Interviewer: What surface of the target does this nanobody cover?

Designer: A mostly helical patch on an HTH arsR-type domain-containing protein from Pseudomonadota, mixing hydrophobic side chains with acidic and basic ones.

Interviewer: The target sequence is MLESDVQPLSAGQVEDVAEVFRLLGEPNRLRIVLACLDGAHEVGEIVERLGLSQSLTSHHLRLLRTARILRAERRGRHVAYALDDDHVRDVVANMVAHLTEAHDHHGHSHPPHDGDLDQSEGAER

The starting nanobody is EVQLVESGGGLVQAGGSLRLSCVASGITLSGKILAWYRQPPGNERDWVATIFSTNTDYADSVKGRFTVSRDNAKNTLYLQMNSLEPEDTATYYCWDVARNIWGQGTLVTVSS

Backbone model:
Amino acid sequence: MLESDVQPLSAGQVEDVAEVFRLLGEPNRLRIVLACLDGAHEVGEIVERLGLSQSLTSHHLRLLRTARILRAERRGRHVAYALDDDHVRDVVANMVAHLTEAHDHHGHSHPPHDGDLDQSEGAER
Amino acid sequence: EVQLVESGGGLVQAGGSLRLSCVASGITLSGKILAWYRQPPGNERDWVATIFSTNTDYADSVKGRFTVSRDNAKNTLYLQMNSLEPEDTATYYCWDVARNIWGQGTLVTVSS
């Protein structure tokens, strides 16, 4: 895969990548991204699944869209959000698989259950 | 200490223009996801614009009239506001999204 010399990222590119990971490190944003692993979802579906307020969810979706972690898709009169591309999907899905494989050796994985999530929010004012 | 300081607000007639500045100290703005929000009198803060790398996004109400930009050499975030309308009257805040750091705001008043 990387059999040739790997060119180093510029300082600016390193900062951009680091900022993307910092955005994903906020639990509510990560939960939204995880909810989109199986496909595109409207804001209302994400709100219902995660138990977040609509305003907070819209706030996070806007940030994730600007960072090109998610993209908006038209569904008739409604807008749905999906992972921006397969690269983003692979990074997130592989990290989940890595951590759940390390904690579950019996050949099944269990995604985080949204019913156990705390009400605290990292993007508070 | 990390600080964001907005400036450039003031009184302007409808149809006019202003450029807001947000100067950062204690942090570099390069590589950060940054946003402008505004708070109209008696209302909650509303999103205006976001910038990350070369990507920008705008609220529908300001699209085509406002432009967000960044000057990394001056460590400054800008909001160019053209064709101002009275409903643009608000205190404008800059925000470092990932670190949840807000400036203290600069007031823009647009008279009809």

How should I read the results?

Designer: Every structure and outcome here is a computed prediction, with no assay behind it. Numbering runs sequentially along each chain, without an antibody scheme. Each round mutates the binder, starting from the best design so far and being compared with it.

Interviewer: Does I33M, in CDR1, raise binding?

Designer: It does, in the prediction, and Met33 carries forward. Like isoleucine, it makes a backbone hydrogen bond to the target's Glu19 and rests against Leu23, Leu63 and Thr66, but it trades packing against Glu19 for Ala67. The binder's Trp95 and Val97 also gain contact with the target's leucines. A flexible, unbranched chain may fit this hollow better.

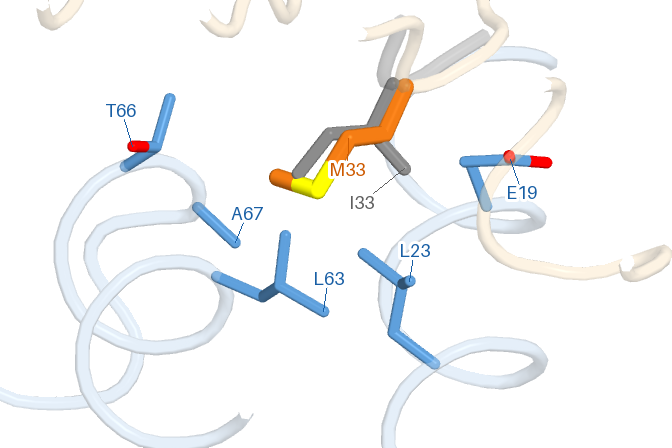
I33M beside the target's Glu19, Leu23, Leu63, Thr66 and Ala67, with the old side chain gray, the new one orange and target residues blue. These views use one predicted model apiece and draw its polar contacts as dashes; only those that persist from model to model count as bonds in the text.

Interviewer: What is the net effect of M33W?

Designer: A large predicted loss. Methionine nestles against the target's Leu23 and Leu63, whereas with tryptophan the complex cannot be placed reliably. The rigid double ring may be too big.

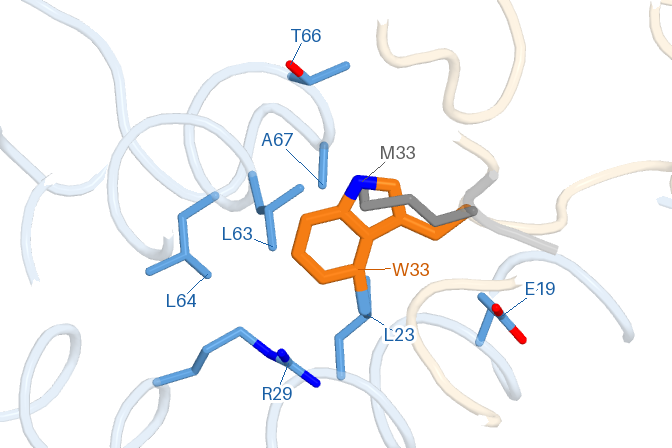
M33W with target residues including Leu23, Leu63 and Thr66.

Interviewer: Do G31Y and A98E make the binder stick better?

Designer: No, predicted binding gets worse. Both original residues only graze the target. Tyr31 in CDR1 now meets the target's Gly12 and Glu15, while Glu98 in CDR3 lies against Arg22 and Leu23 and forms a salt bridge with Arg29. However, the binder's Lys32 and Trp95 lose contact with the target's Glu19 and Leu63, respectively. Neither mutation can be blamed alone.

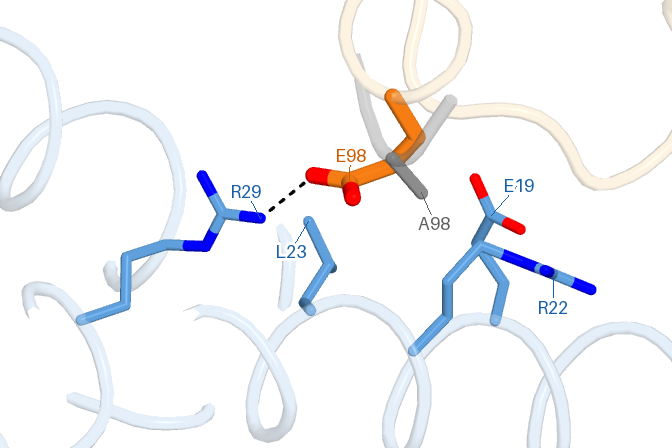
A98E with the target's Glu19, Arg22, Leu23 and Arg29.

Interviewer: Would you expect D57Y to help the binder engage?

Designer: No, it should hinder engagement severely. Asp57 in CDR2 forms a salt bridge with the target's Arg65, and the tyrosine variant has no dependable modelled arrangement. Losing that charge pair is a plausible cause.

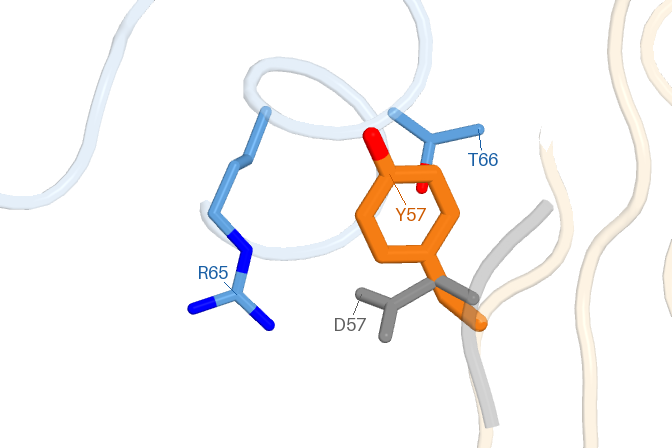
D57Y with the target's Arg65 and Thr66.

Interviewer: Would S53Y with D57A destabilise the complex?

Designer: Yes, the prediction is strong destabilisation. Tyr53 in CDR2 keeps serine's hydrogen bond to the target's Asp16 and adds packing there. Ala57 gives up the bridge to the target's Arg65 and merely brushes Thr66. I suspect the missing bridge, though the tyrosine could contribute.

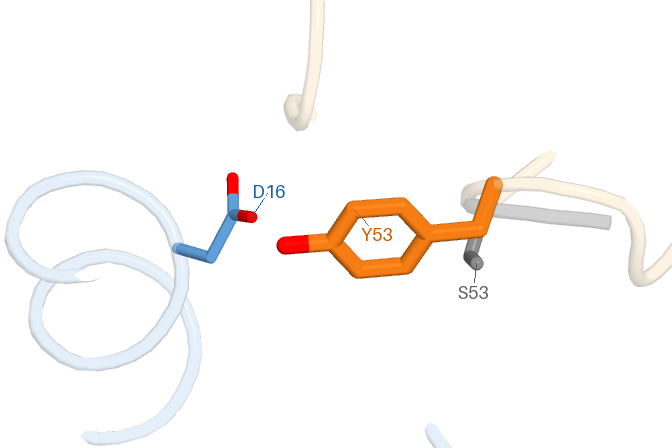
S53Y near the target's Asp16, with the old binder laid onto the new pose.

Interviewer: Does G31L raise binding?

Designer: It doesn't; it lowers predicted binding. Glycine skims the target's Glu15, Asp16 and Glu19, while leucine leans against Gly12 and Glu15. The added contact doesn't explain the loss. Perhaps the loop needs glycine's backbone freedom or small size.

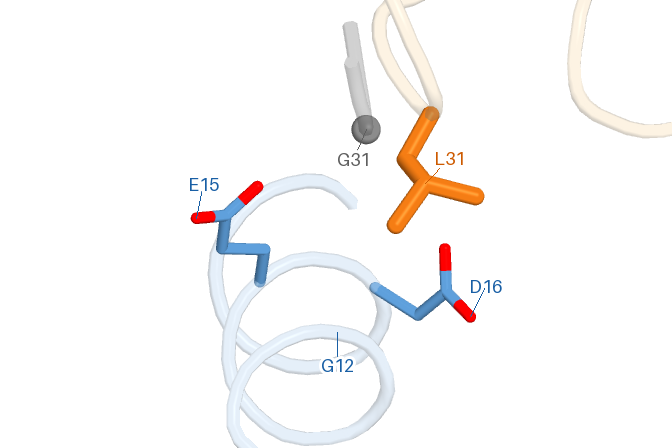
G31L with the target's Gly12, Glu15 and Asp16.

Interviewer: What is the net effect of K32N with R99L?

Designer: A large loss in computed binding. Lys32 in CDR1 lies against the target's Glu19, and Arg99 in CDR3 forms a salt bridge with it. Asn32 hardly reaches the target, and Leu99 makes no lasting contact. Removing both positive charges beside that acid may be the cost.

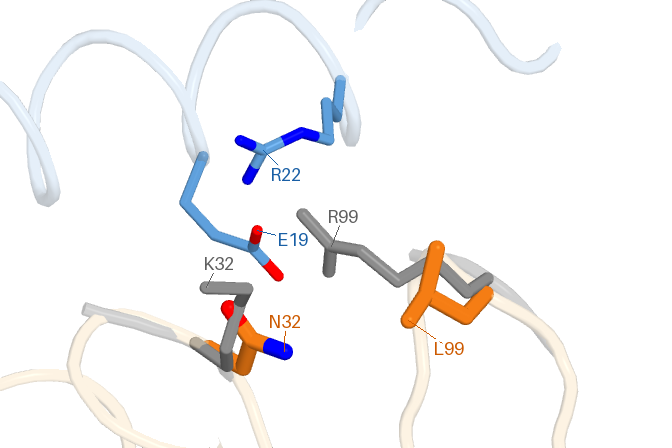
K32N and R99L with the target's Glu19 and Arg22.

Interviewer: Do N55I and A98S make it stick better?

Designer: No, modelled binding worsens. Ile55 in CDR2 still touches the target's Thr66 and Arg68, but cannot make asparagine's hydrogen bond to the Thr66 backbone. Ser98 gains a hydrogen bond to the target's Glu19 and contact with Arg22. The binder's Lys32 also ends up near that arginine, a potentially repulsive pairing.

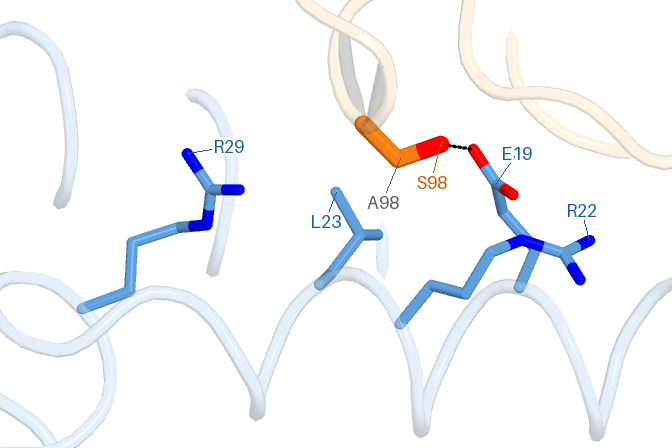
A98S with the target's Glu19, Arg22, Leu23 and Arg29.

Interviewer: Would you expect D57Q with R99K to help engagement?

Designer: No, the pair should hinder it. Gln57 touches the target's Thr66 and hydrogen-bonds to Arg65, but a neutral amide cannot replace the charge pairing. Lys99 fails to keep arginine's bridge to the target's Glu19, and the binder's Lys32 again approaches the target's Arg22. Either lost bridge could matter.

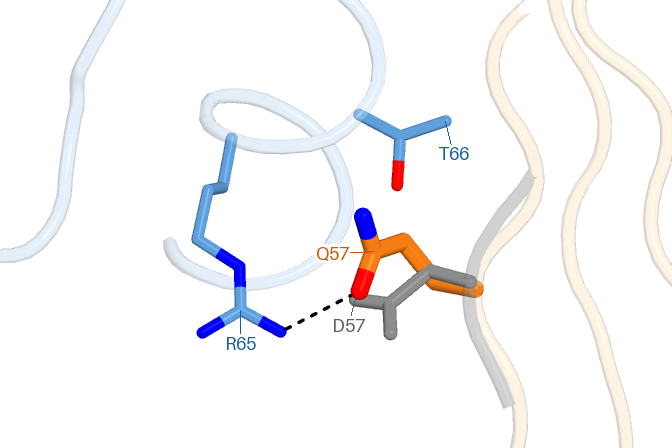
D57Q with the target's Arg65 and Thr66.

Interviewer: Would M33Y with R99Y destabilise the complex?

Designer: Yes, it is likely much less stable. Tyr33 keeps methionine's contacts and adds a hydrogen bond to the backbone of the target's Leu63, yet the binder's Trp95 and Val97 lose their hold on the target's Leu63 and Leu23. Tyr99 swaps the bridge to the target's Glu19 for a hydrogen bond and packing with Arg22. The ring at 33 may wedge its neighbours away, but it isn't tested alone.

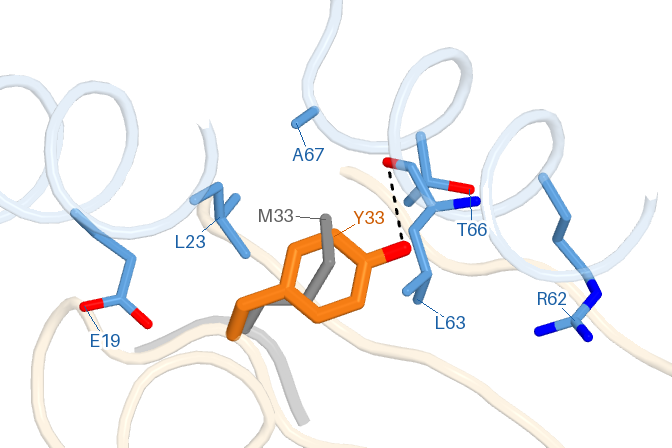
M33Y with target residues including Glu19, Leu23 and Leu63.

Interviewer: Does A98S with R99K raise binding?

Designer: It doesn't; predicted binding is flat, so neither is kept. Lys99 loses the bridge to the target's Glu19, while Ser98 gains a hydrogen bond to that residue and may compensate. This points tentatively to N55I and D57Q as the costlier halves of the earlier pairs.

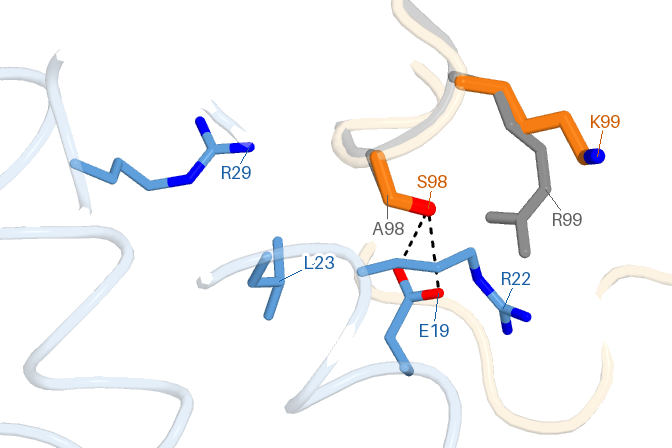
A98S and R99K with the target's Glu19, Arg22, Leu23 and Arg29.

Interviewer: What is the net effect of D57M with V97L?

Designer: A large predicted loss. Asp57 pairs with the target's Arg65, and Val97 in CDR3 sits against the target's Leu23 and Leu63. The variant yields no trustworthy pose, so its contacts are unknown. The missing charge fits the other results at 57, leaving leucine's own effect unclear.

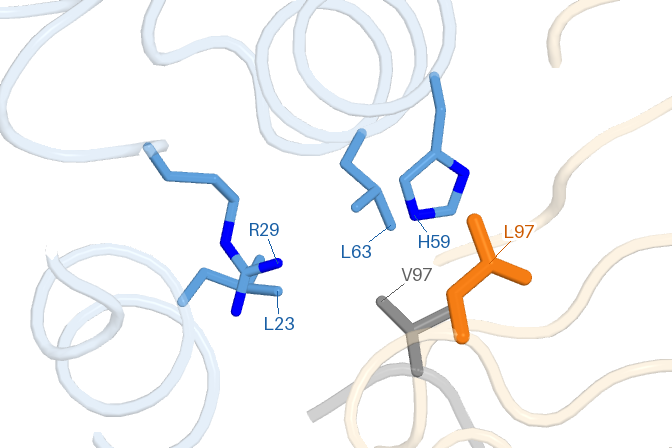
V97L with the target's Leu23, Arg29, His59 and Leu63.

Interviewer: Does A98L make the binder stick better?

Designer: Yes, predicted binding improves greatly, and Leu98 joins Met33 in the best design so far. Where alanine scarcely reaches, leucine settles against the target's Glu19, Arg22 and Leu23. It probably fills a gap lined by leucine and the carbon stems of those charged residues. The gain comes despite lost contacts, including the hydrogen bond from the binder's Tyr37 to the target's His59.

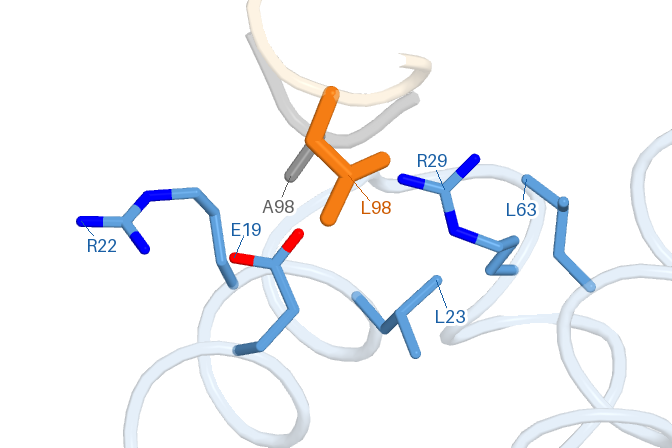
A98L with target residues including Glu19, Arg22 and Leu23.

Interviewer: Would you expect S30R with G31E to help engagement?

Designer: No, they should hinder it. Arg30 in CDR1 turns serine's hydrogen bond with the target's Glu15 into a salt bridge. Glu31 presses against the target's Gly12, Glu15 and Asp16, putting negative charge beside that aspartate. Repulsion, or simply losing glycine, may outweigh the new bridge.

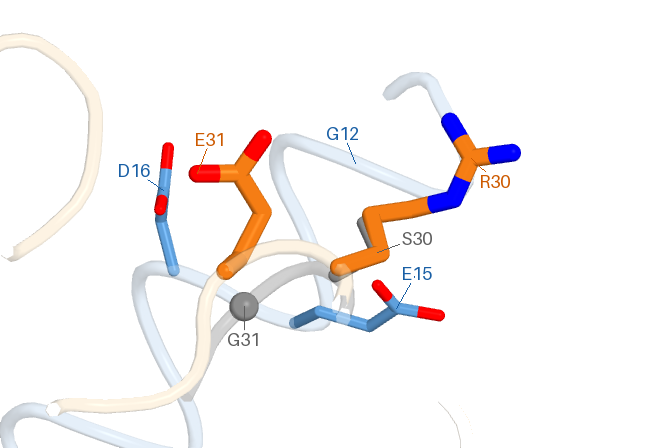
G31E and S30R with the target's Gly12, Glu15 and Asp16.

Interviewer: Would M33H destabilise the complex?

Designer: Yes, it is likely destabilised. Histidine keeps the backbone hydrogen bond to the target's Glu19 and adds another bond to that residue, but loses methionine's contact with Leu63 and Thr66. Polar bonding seems a poor exchange for filling the hollow.

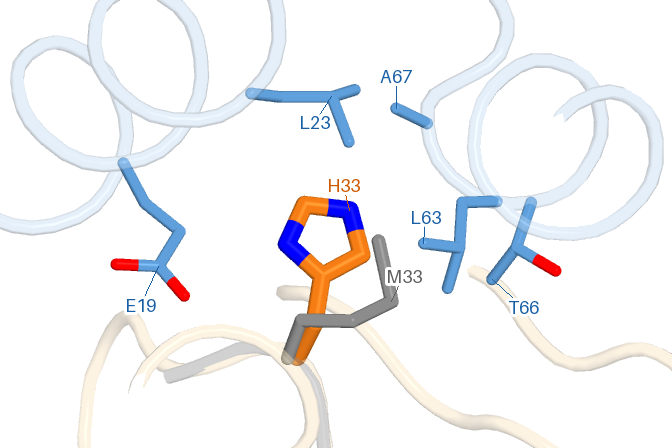
M33H with the target's Glu19, Leu23, Leu63, Thr66 and Ala67.

Interviewer: Does M33R with N55E raise binding?

Designer: It doesn't; predicted binding falls sharply. Met33 sits among the target's leucines, and Asn55 now hydrogen-bonds to the target's Arg68 as well as the Thr66 backbone. The variant's placement is too uncertain to read contacts from. Burying a charge at 33 could be costly, but the two effects can't be separated.

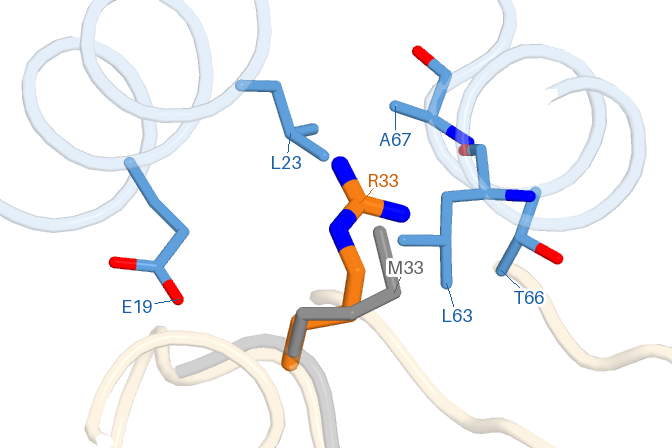
M33R near the target's Glu19, Leu23 and Leu63, with the variant laid onto the earlier design's pose.

Interviewer: What is the net effect of G31L with Leu98 in place?

Designer: A large predicted loss, steeper than before. Leucine again replaces glycine's glancing contacts with packing against the target's Gly12 and Glu15. The contacts don't explain the bigger penalty, but every variant replacing Gly31 has fared worse.

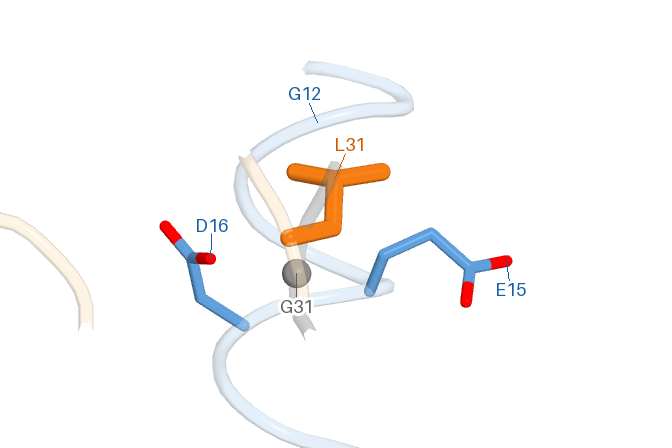
G31L with the target's Gly12, Glu15 and Asp16.

Interviewer: Do T50H and I51Y, in CDR2, make it stick better?

Designer: Yes, modelled binding improves, and both are kept. Thr50 touches only the target's Thr66, whereas histidine hydrogen-bonds to it and spreads across Arg62 and Leu63 too. Ile51 grazes the target's Thr66, and Tyr51 makes no consistent contact. The binder's Met33 loses touch with the target's Leu23. Histidine looks the likelier contributor, though tyrosine could help indirectly.

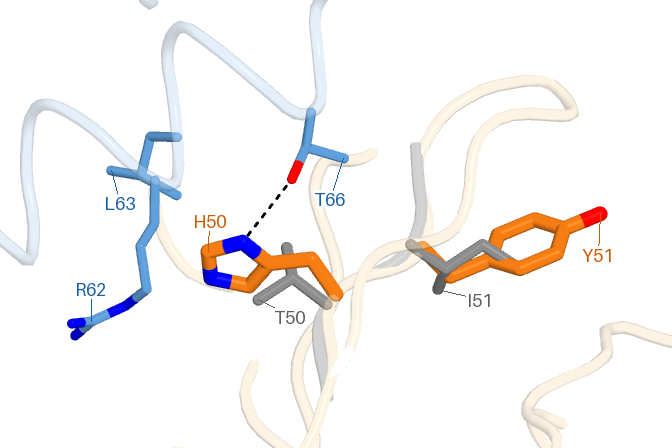
T50H and I51Y with the target's Arg62, Leu63 and Thr66.

Interviewer: Which design comes out best overall?

Designer: The one carrying I33M, T50H, I51Y and A98L. It has a confidently modelled interface and is predicted to bind far better than the start. Its sequence is EVQLVESGGGLVQAGGSLRLSCVASGITLSGKMLAWYRQPPGNERDWVAHYFSTNTDYADSVKGRFTVSRDNAKNTLYLQMNSLEPEDTATYYCWDVLRNIWGQGTLVTVSS

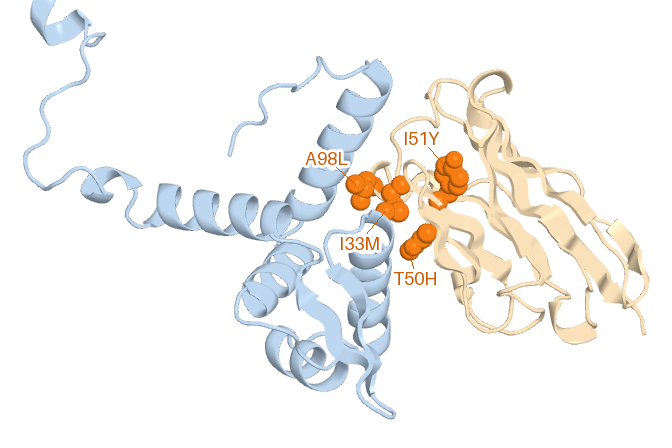
The whole final complex, with the target pale blue, the binder pale orange and side chains that differ from the start as orange spheres.

Interviewer: So what does this target want from a binder?

Designer: The predictions favor well-fitted hydrophobic side chains around the target's Leu23 and Leu63: flexible methionine at binder position 33 and leucine at 98, alongside Val97. His50, introduced together with Tyr51, extends coverage over the target's Arg62 and Thr66. The binder's Trp47, Phe52 and Trp95, never varied, lie against the target's Arg62, Val20 and His59, respectively.

Around that core, they favor an acid at binder position 57 facing the target's Arg65 and, less certainly, hydrogen-bonding Asn55 beside the target's Thr66 and Arg68. The binder's Ser53 bonds to the target's Asp16, and the binder's Arg99 pairs with the target's Glu19, though that bridge seems replaceable.

They argue against rings or charge at binder position 33, replacing Gly31, and neutralising Asp57. Extra contacts alone are a poor guide, since many variants gain them and are still predicted to bind worse.